The target is a DUF35 domain-containing protein from Streptomyces.

Target sequence: MGSGNTWWAGPSGKTEGREALLRMMRRGGEHAEPALVVCRWCGADEFEVVARECFCVGCCLPLGVPNGWEDGFPGQFPWRLEPTAAPLPPATPGPRIRREEVCWCPGGHGVFETAVAYALEDGRVRGLTVGLRCPEDGTMHLYIDDARVVPVPS
Starting binder, a 70-residue minibinder and the first template: NLKRKYEWYLEKVVNKFEVRDPDSIKLEKDVEEDEDGVVFVIVRILEVKSEELREKVIEAVENVFEMISQ

Here is the predicted structure of the unmutated complex.
């Protein structure tokens, strides 16, 4: 039982598939261009995806999707995500473990190339889109679709 | 604050392992800070079904420590 969101077939070639992922994520208007992500700590480019977060397969460290990270987003860490037009994937707060929070492609693979597009206002992140591509079969998914980035009250 | 960074990263990593393999691993974490500002991190592996998974958890925790200590 997945999140109910659609997966799209992509080109078979790795370069063409990554280009297709970036095209899928283009929003037009005020959004920054989408970019493929590498782990800022070890340089790996594939991630396990759980509860709105992407964990590097090389070192297991999180990208910081649901909350940002302090050194990358001064004055905005921690943030939280709110939906706009599209629902957010499941992420239950607290200690409970739920299988539906793990992202799997339709072929049963759980490791993804990842792209991110930020909507920026005055150098501050106010919106976030995350796209996934399964490197095993080329399928693609718009995992987080233009979520609003909002501050966490202190 | 250093304690907050450890708590934040460890929570994410522990949750990732438990959510992906809930029947294979159970973890507990504790982060303390003494009066001198020294942060102590304890991760207890309460249950784990394979040595490979144990080693991955240890490596992930070490990576959190190394990342924050730089």

Every structure and every effect on binding described here is computed from predicted models of the interface, not measured.

## Candidate 1

Lys5→Val/Glu66→Lys/Met67→Tyr is a poorer predicted binder than the template. Position 5 lies on the binder's first helix, positions 66 and 67 on its second. In the template, Lys5 forms a salt bridge with the target's Glu70, Met67 rests against the target's Trp41 and Leu61, and Glu66 has no steady partner. The model finds no reliable pose for the candidate, so its new contacts cannot be read. Losing the positive charge at position 5 may contribute, since valine cannot pair with Glu70. The template stays.

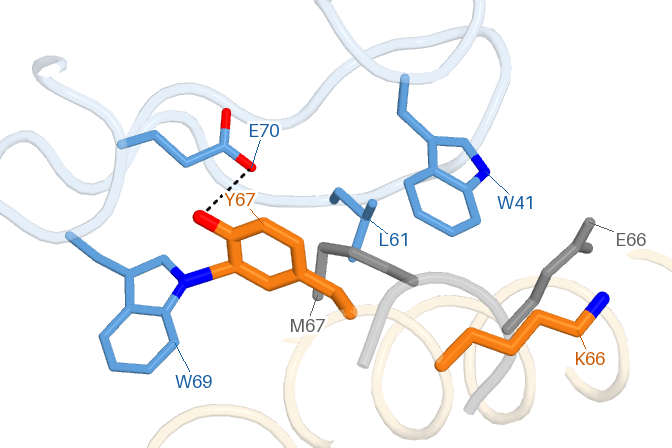
Met67→Tyr and Glu66→Lys near the target's Trp41, Leu61, Trp69 and Glu70; old side chains are gray, new ones orange and target residues blue. Each close-up shows one of several predicted models, with close polar atoms joined by dashes; the discussion ignores those that don't recur across predictions.

## Candidate 2

With Lys5→Leu/Phe17→Tyr/Asn63→Tyr, computed binding goes down by a large margin. Phe17, on helix 1, only grazes the target's Cys60. Asn63, on helix 2, does more: its side chain hydrogen-bonds to the backbone of the target's Cys59, and it also touches Leu61. Lys5 again gives up its salt bridge with Glu70. No dependable pose emerges for the candidate. Tyrosine is much bulkier than asparagine, so it may not fit the space at position 63, though the three substitutions are not separated. The template is unchanged.

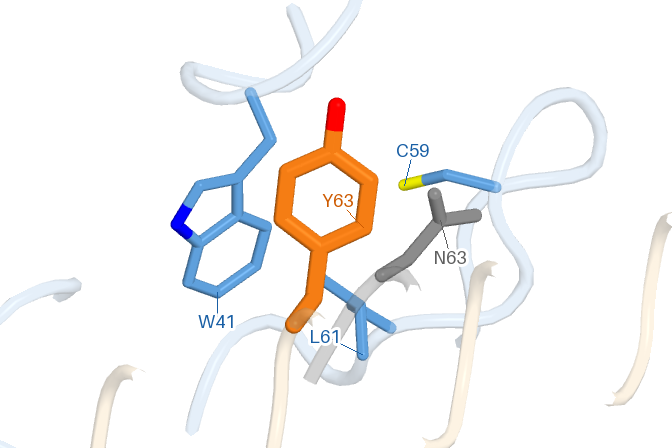
Asn63→Tyr beside the target's Trp41, Cys59 and Leu61.

## Candidate 3

Val19→Ile/Arg20→Gln/Met67→Tyr is a far better predicted binder, and all three substitutions pass into the new template. On helix 1, residue 19 keeps the target's Val50, trading Ile97 and Val102 for Glu101. Gln20 also keeps Val50 but gives up the salt bridge Arg20 made with the target's Glu48. On helix 2, Tyr67 holds Trp41 and Leu61 and adds Arg40 and Glu70. Nearby, Lys5 now reaches Trp69 and Arg4 reaches Pro78. The broader contact of an aromatic ring at position 67 probably helps, but tyrosine also appeared in candidate 1, so it is not sufficient alone.

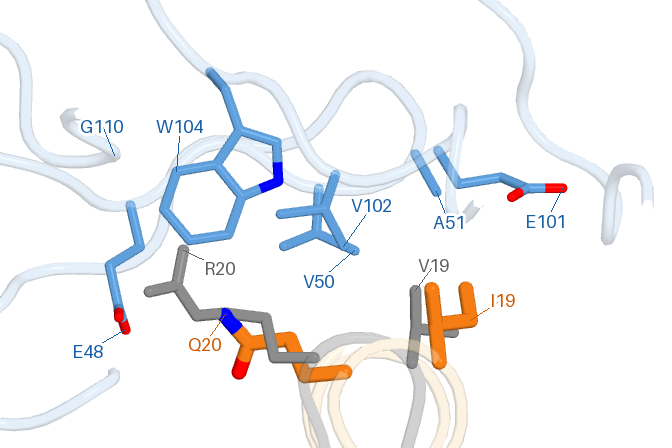
Val19→Ile and Arg20→Gln near the target's Glu48, Val50, Ala51, Glu101, Val102, Trp104 and Gly110.

## Candidate 4

Arg4→Met/Val13→Ile/Asp30→Asn leaves predicted affinity about where it was. Met4, at the start of helix 1, stays against the target's Pro78 just as Arg4 did. Farther along that helix, position 13 turns from Pro62 to Phe55 and Cys60 when valine becomes isoleucine. Asp30, on a binder strand, has no steady target contact, and neither does Asn30. One greasy contact has been exchanged for others of the same kind, which fits the flat result. None of these substitutions is carried forward.

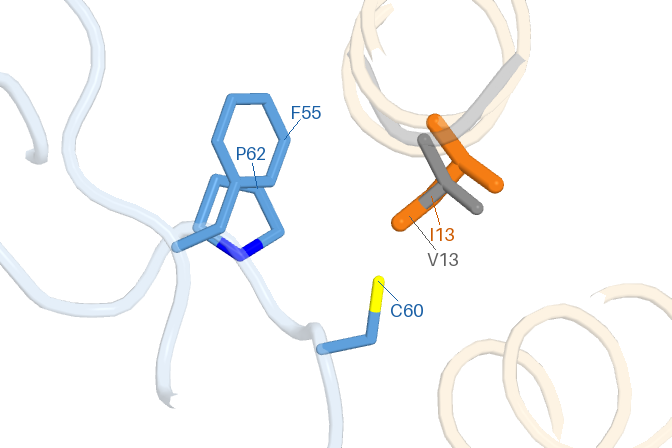
Val13→Ile among the target's Phe55, Cys60 and Pro62.

## Candidate 5

Lys12→Arg/Ile19→Val/Glu66→Tyr is predicted to impair binding severely. Lys12, mid-helix 1, touches the target's Glu53, Phe55 and Pro62; Arg12 keeps only Phe55. Val19, a return to the starting residue, leaves Val50 and Glu101 for Ile97 and Arg98. On helix 2, Tyr66 loses the contact Glu66 had with Trp41. The whole pose shifts, and Lys5 loses its salt bridge with the target's Glu70. Arginine carries the same charge as lysine but is larger, so size may matter at position 12. The template stays.

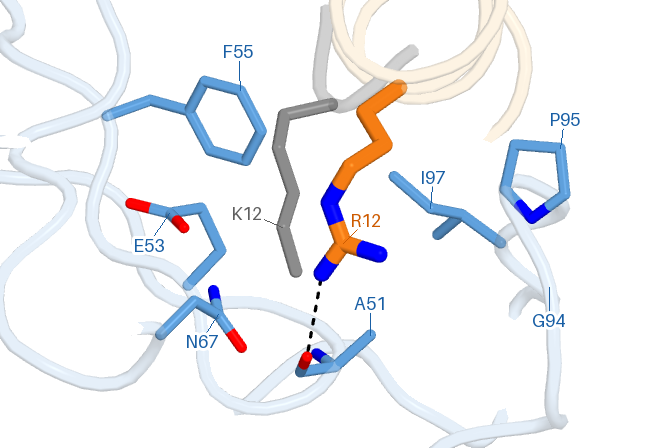
Lys12→Arg near the target's Ala51, Glu53, Phe55, Asn67, Gly94, Pro95 and Ile97.

## Candidate 6

Lys12→Leu/Tyr67→Arg/Gln70→Glu is computed to be strongly unfavorable. Leu12 still meets the target's Phe55 and Pro62 but leaves Glu53. Arg67 keeps Trp41 and Leu61 while losing Arg40 and Glu70. At the binder's C-terminal end, Gln70 sits against Trp41; the glutamate replacing it lies close to the target's Asp71. Two negative charges there should repel, a likely part of the penalty. Contacts from Arg4, Lys5 and Trp8 to Pro78, Trp69 and Pro62 disappear as well. The template is kept.

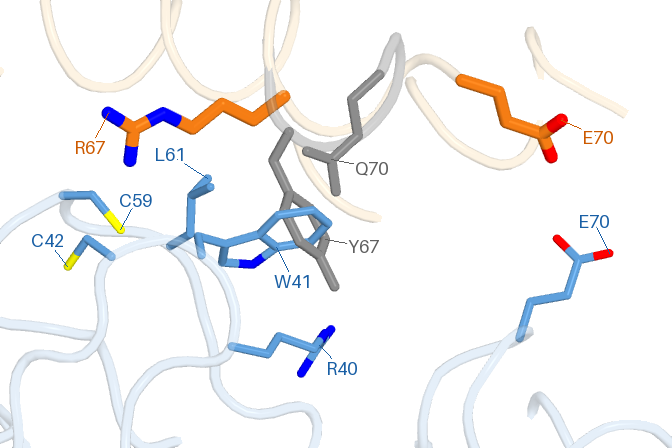
Tyr67→Arg and Gln70→Glu near the target's Arg40, Trp41, Cys42, Cys59, Leu61 and Glu70.

## Candidate 7

Val13→Ile/Ser24→Gly/Glu66→Lys is a better predicted binder, and the template now takes on all three. Ile13 makes the same move seen in candidate 4, from Pro62 to the target's Phe55 and Cys60. Residue 24 lies in a loop and has no steady target contact before or after. Lys66 holds Trp41 as Glu66 did. Elsewhere, Asn63 regains Leu61 while Lys16 loses Val50. These modest changes do not clearly explain the gain. Isoleucine at position 13 made little difference in its earlier company, and here its share cannot be separated from the others.

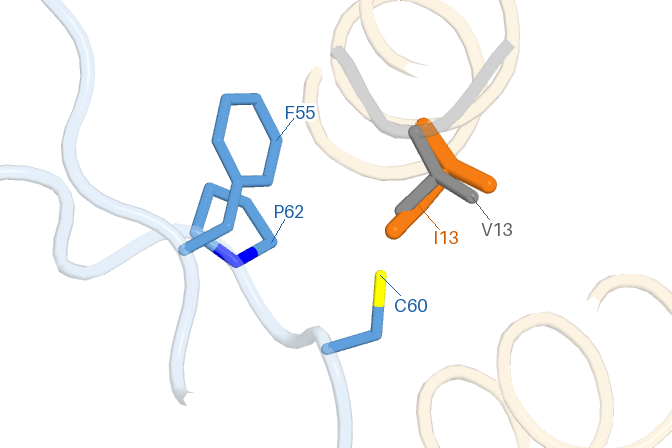
Val13→Ile, now in its second setting, with the target's Phe55, Cys60 and Pro62.

## Candidate 8

For Lys5→Leu/Ile13→Leu/Asn63→Phe, predicted affinity is much lower. Lys5 lies against the target's Trp69 while pairing with Glu70, and leucine could offer only the greasy half of that role. Ile13 rests on Phe55 and Cys60. Asn63 bonds through its side chain to the Cys59 backbone and touches Cys59 and Leu61. The candidate has no trustworthy pose, so what replaces these contacts is unknown. Phenylalanine lacks the polar group that asparagine uses here, which may be costly. The template stands.

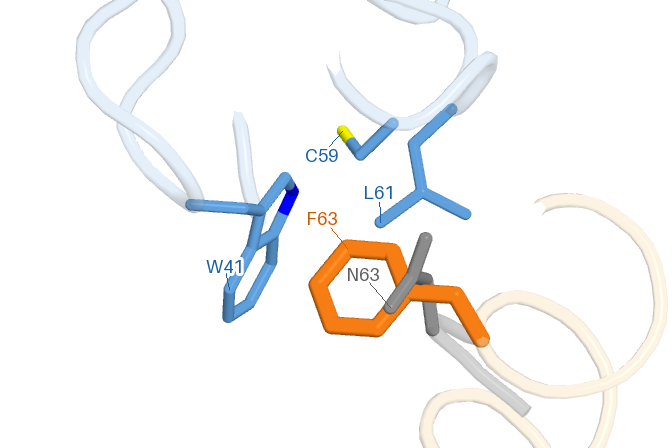
Asn63→Phe beside the target's Trp41, Cys59 and Leu61.

## Candidate 9

Lys5→Leu/Phe17→Gln/Tyr67→Gly makes a far poorer predicted binder. In the template, Phe17 covers the target's Cys60, and Tyr67 spans Arg40, Trp41, Leu61 and Glu70. Glycine has no side chain with which to reach any of those four, and glutamine puts a polar group where Phe17 had a greasy ring. The salt bridge from Lys5 to Glu70 is given up too. No reliable pose is predicted, and the damage cannot be divided among the three positions. Nothing is carried forward.

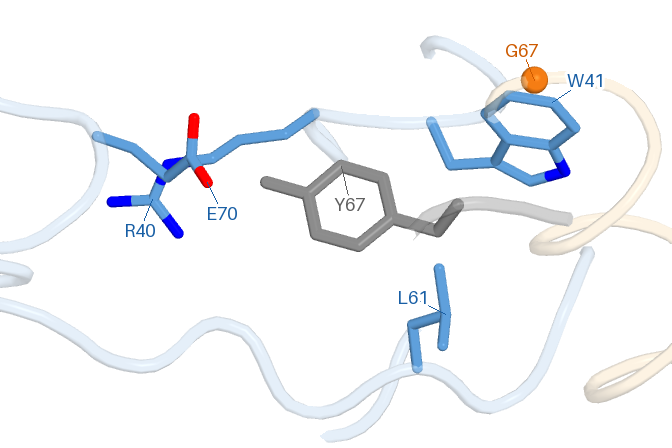
Tyr67→Gly, placed on the earlier design's pose, with the target's Arg40, Trp41, Leu61 and Glu70.

## Candidate 10

Arg4→His/Phe17→His/Val64→Ala is predicted to impair binding by a wide margin. Arg4 has only light contact with the target's Trp69, Phe77, Pro78 and Ser154. Phe17 meets Cys60, and Val64, on helix 2, fills a spot against Leu61. Alanine is smaller than valine and histidine more polar than phenylalanine, so weaker greasy contact is a plausible cause. The model gives no dependable pose to test this, and the substitutions are not isolated. The template remains.

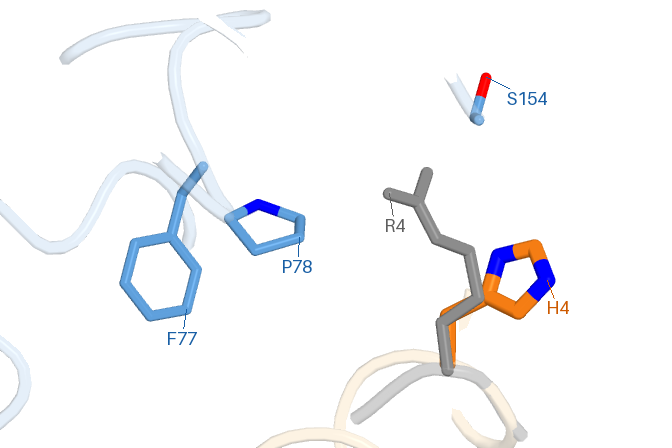
Arg4→His, placed on the earlier design's pose, with the target's Phe77, Pro78 and Ser154.

## Candidate 11

Under Lys12→Leu/Lys16→Phe/Ala60→Pro, computed binding falls sharply. Lys12 rests on the target's Phe55 and Pro62. One helical turn later, Lys16 forms a salt bridge with Glu48 and also touches Phe55 and Cys60. Ala60, on helix 2, sits against Cys60. Phenylalanine cannot pair with Glu48, while proline tends to disrupt a helix; either could contribute to the lack of a settled pose. The template is unchanged.

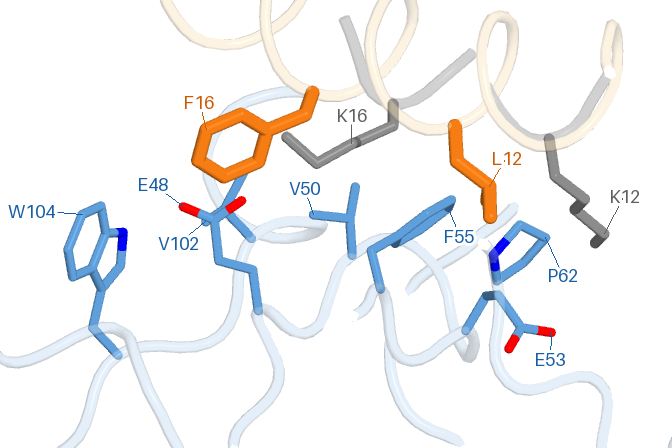
Lys16→Phe and Lys12→Leu, placed on the earlier design's pose, with the target's Glu48, Val50, Glu53, Phe55, Pro62, Val102 and Trp104.

## Candidate 12

Lys5→Val/Lys66→Glu/Tyr67→Phe is a poorer predicted binder, though not drastically so. This time the pose can be read. Val5 keeps the target's Trp69 and adds Phe77 but loses the salt bridge with Glu70. Glu66 still touches Trp41, and Phe67 retains all of Tyr67's partners: Arg40, Trp41, Leu61 and Glu70. Asn63 loses Leu61. The missing charge pair at position 5 is the clearest deficit, although the other two substitutions may share the blame. The template stays.

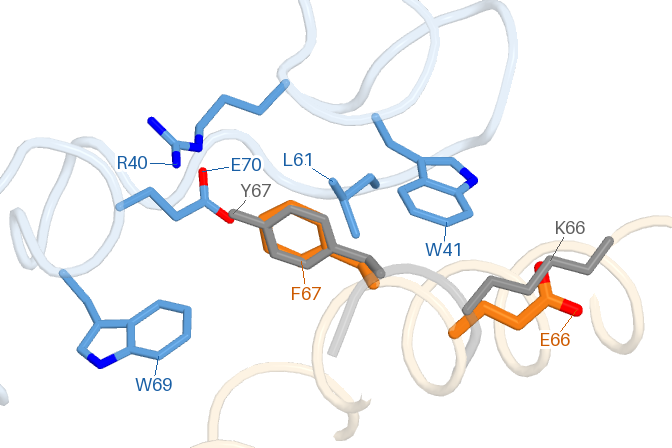
Tyr67→Phe and Lys66→Glu near the target's Arg40, Trp41, Leu61, Trp69 and Glu70.

## Candidate 13

Lys5→Asp/Ile19→Leu/Lys66→Pro is computed to be highly unfavorable. Lys5 pairs with the target's Glu70, Ile19 lies against Val50 and Glu101, and Lys66 covers Trp41. Aspartate reverses the charge at position 5, so attraction to Glu70 would become repulsion, a likely contributor. Proline within helix 2 is a further risk. With no reliable pose, the effect of leucine at position 19 stays unresolved. No substitution is kept.

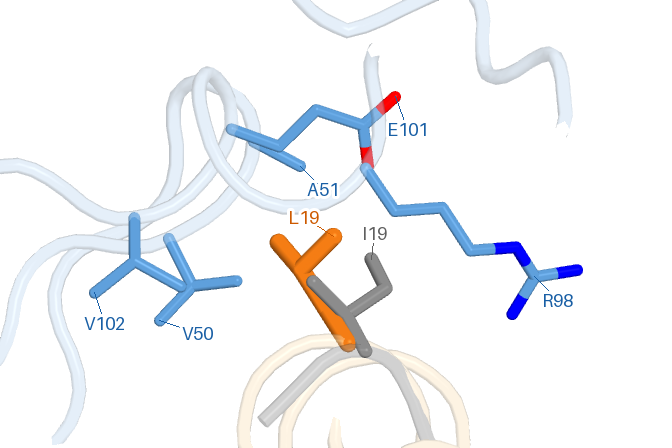
Ile19→Leu, placed on the earlier design's pose, with the target's Val50, Ala51, Arg98, Glu101 and Val102.

## Candidate 14

Lys5→Gln/Tyr9→Glu/Pro22→Ala brings a large drop in predicted affinity. Gln5 still lies against the target's Trp69 but no longer pairs with Glu70. Tyr9, on helix 1, touches Pro62 and Trp69 and hydrogen-bonds to Asn67; Glu9 keeps only a hydrogen bond to Trp69. In the loop after the helix, residue 22 moves its faint contact from Arg98 to Arg99. The pose shifts, and Trp8 loses Pro62 and Gly64. Swapping an aromatic ring for a charge at position 9 probably weakens this greasy patch. The template stands.

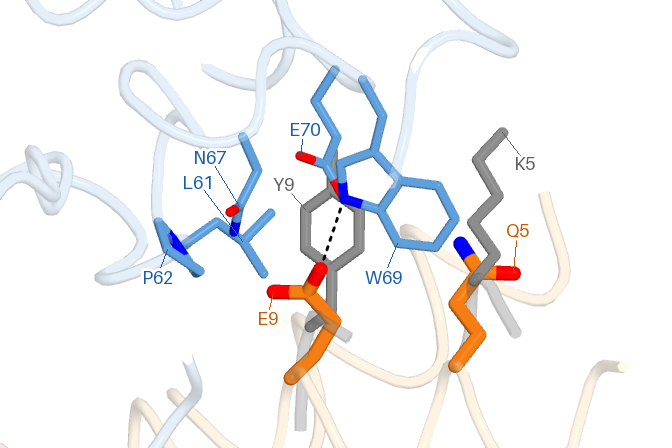
Tyr9→Glu and Lys5→Gln near the target's Leu61, Pro62, Asn67, Trp69 and Glu70.

## Candidate 15

Lys5→Ile/Gln20→His/Gln70→Leu is a far poorer predicted binder. Ile5 holds the target's Trp69 without the salt bridge to Glu70. His20 exchanges Val50 for Val102, and Leu70 loses Gln70's contact with Trp41, which Ile68 picks up. Ile13, Lys16 and Phe17 all come away from Cys60. Uncharged isoleucine cannot replace lysine's pairing with Glu70, which may explain part of the fall. The template is retained.

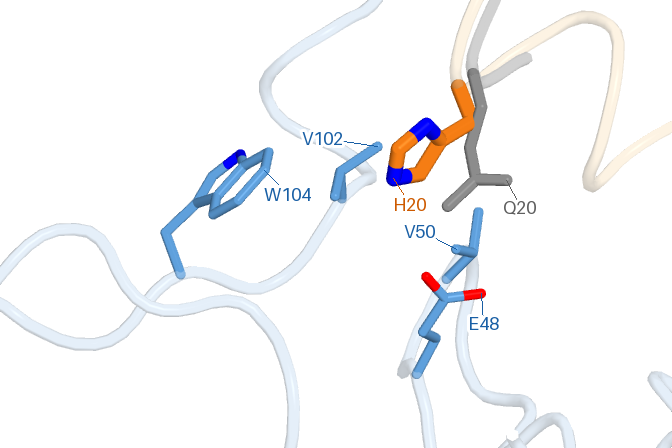
Gln20→His near the target's Glu48, Val50, Val102 and Trp104.

## Candidate 16

Arg4→Ala/Lys16→Arg/Tyr67→Asp is predicted to impair binding heavily. Arg4's contacts are light, whereas Lys16 pairs with the target's Glu48 and touches Phe55 and Cys60. Tyr67 covers Arg40, Trp41, Leu61 and Glu70. Aspartate offers no aromatic surface and would bring a negative charge near Glu70, a plausible source of trouble. Arginine preserves the charge at position 16, but no settled pose shows whether it keeps the pairing. The template does not change.

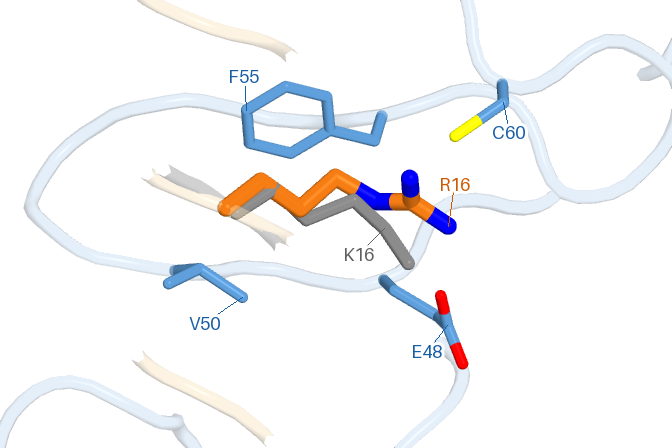
Lys16→Arg, placed on the earlier design's pose, with the target's Glu48, Val50, Phe55 and Cys60.

## The final design

The best predicted binder is candidate 7, computed to be far better than the starting design. It combines Val13→Ile, Val19→Ile, Arg20→Gln, Ser24→Gly, Glu66→Lys and Met67→Tyr.

Final sequence: NLKRKYEWYLEKIVNKFEIQDPDGIKLEKDVEEDEDGVVFVIVRILEVKSEELREKVIEAVENVFKYISQ

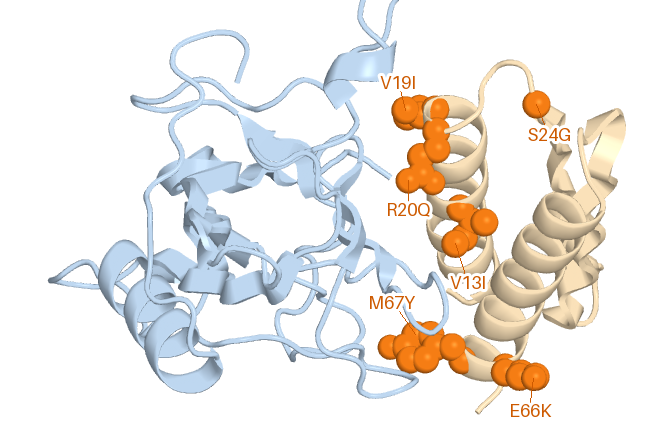
The whole final complex, with the target pale blue, the binder pale orange and the side chains that differ from the start shown as orange spheres.

## What this target wants from a binder

The predictions favor a helix that combines lysines with greasy residues. Lysine at position 5 can pair with the target's Glu70 while lying on Trp69; every candidate that replaces it is poorer, always alongside other substitutions. Lysine also looks best at position 16, facing Glu48, and at position 12, by Phe55 and Pro62, where neither arginine nor leucine succeeds.

Between them, isoleucine suits positions 13 and 19, and aromatic residues suit positions 8, 9 and 17, although Trp8 is never tested. Gln20 belongs to a successful combination, so its own value is uncertain.

On the second helix, the predictions favor tyrosine at position 67, over Trp41 and Leu61, and asparagine at position 63, bonded to the Cys59 backbone. Small Ala60 and greasy Val64 complete this face. Lys66 is less certain, having appeared in both better and poorer candidates.

The patterns to avoid are negative charge near Glu70 or Asp71, bulky aromatics at position 63, and proline within the second helix. Because substitutions were always combined, these remain computed tendencies rather than isolated effects.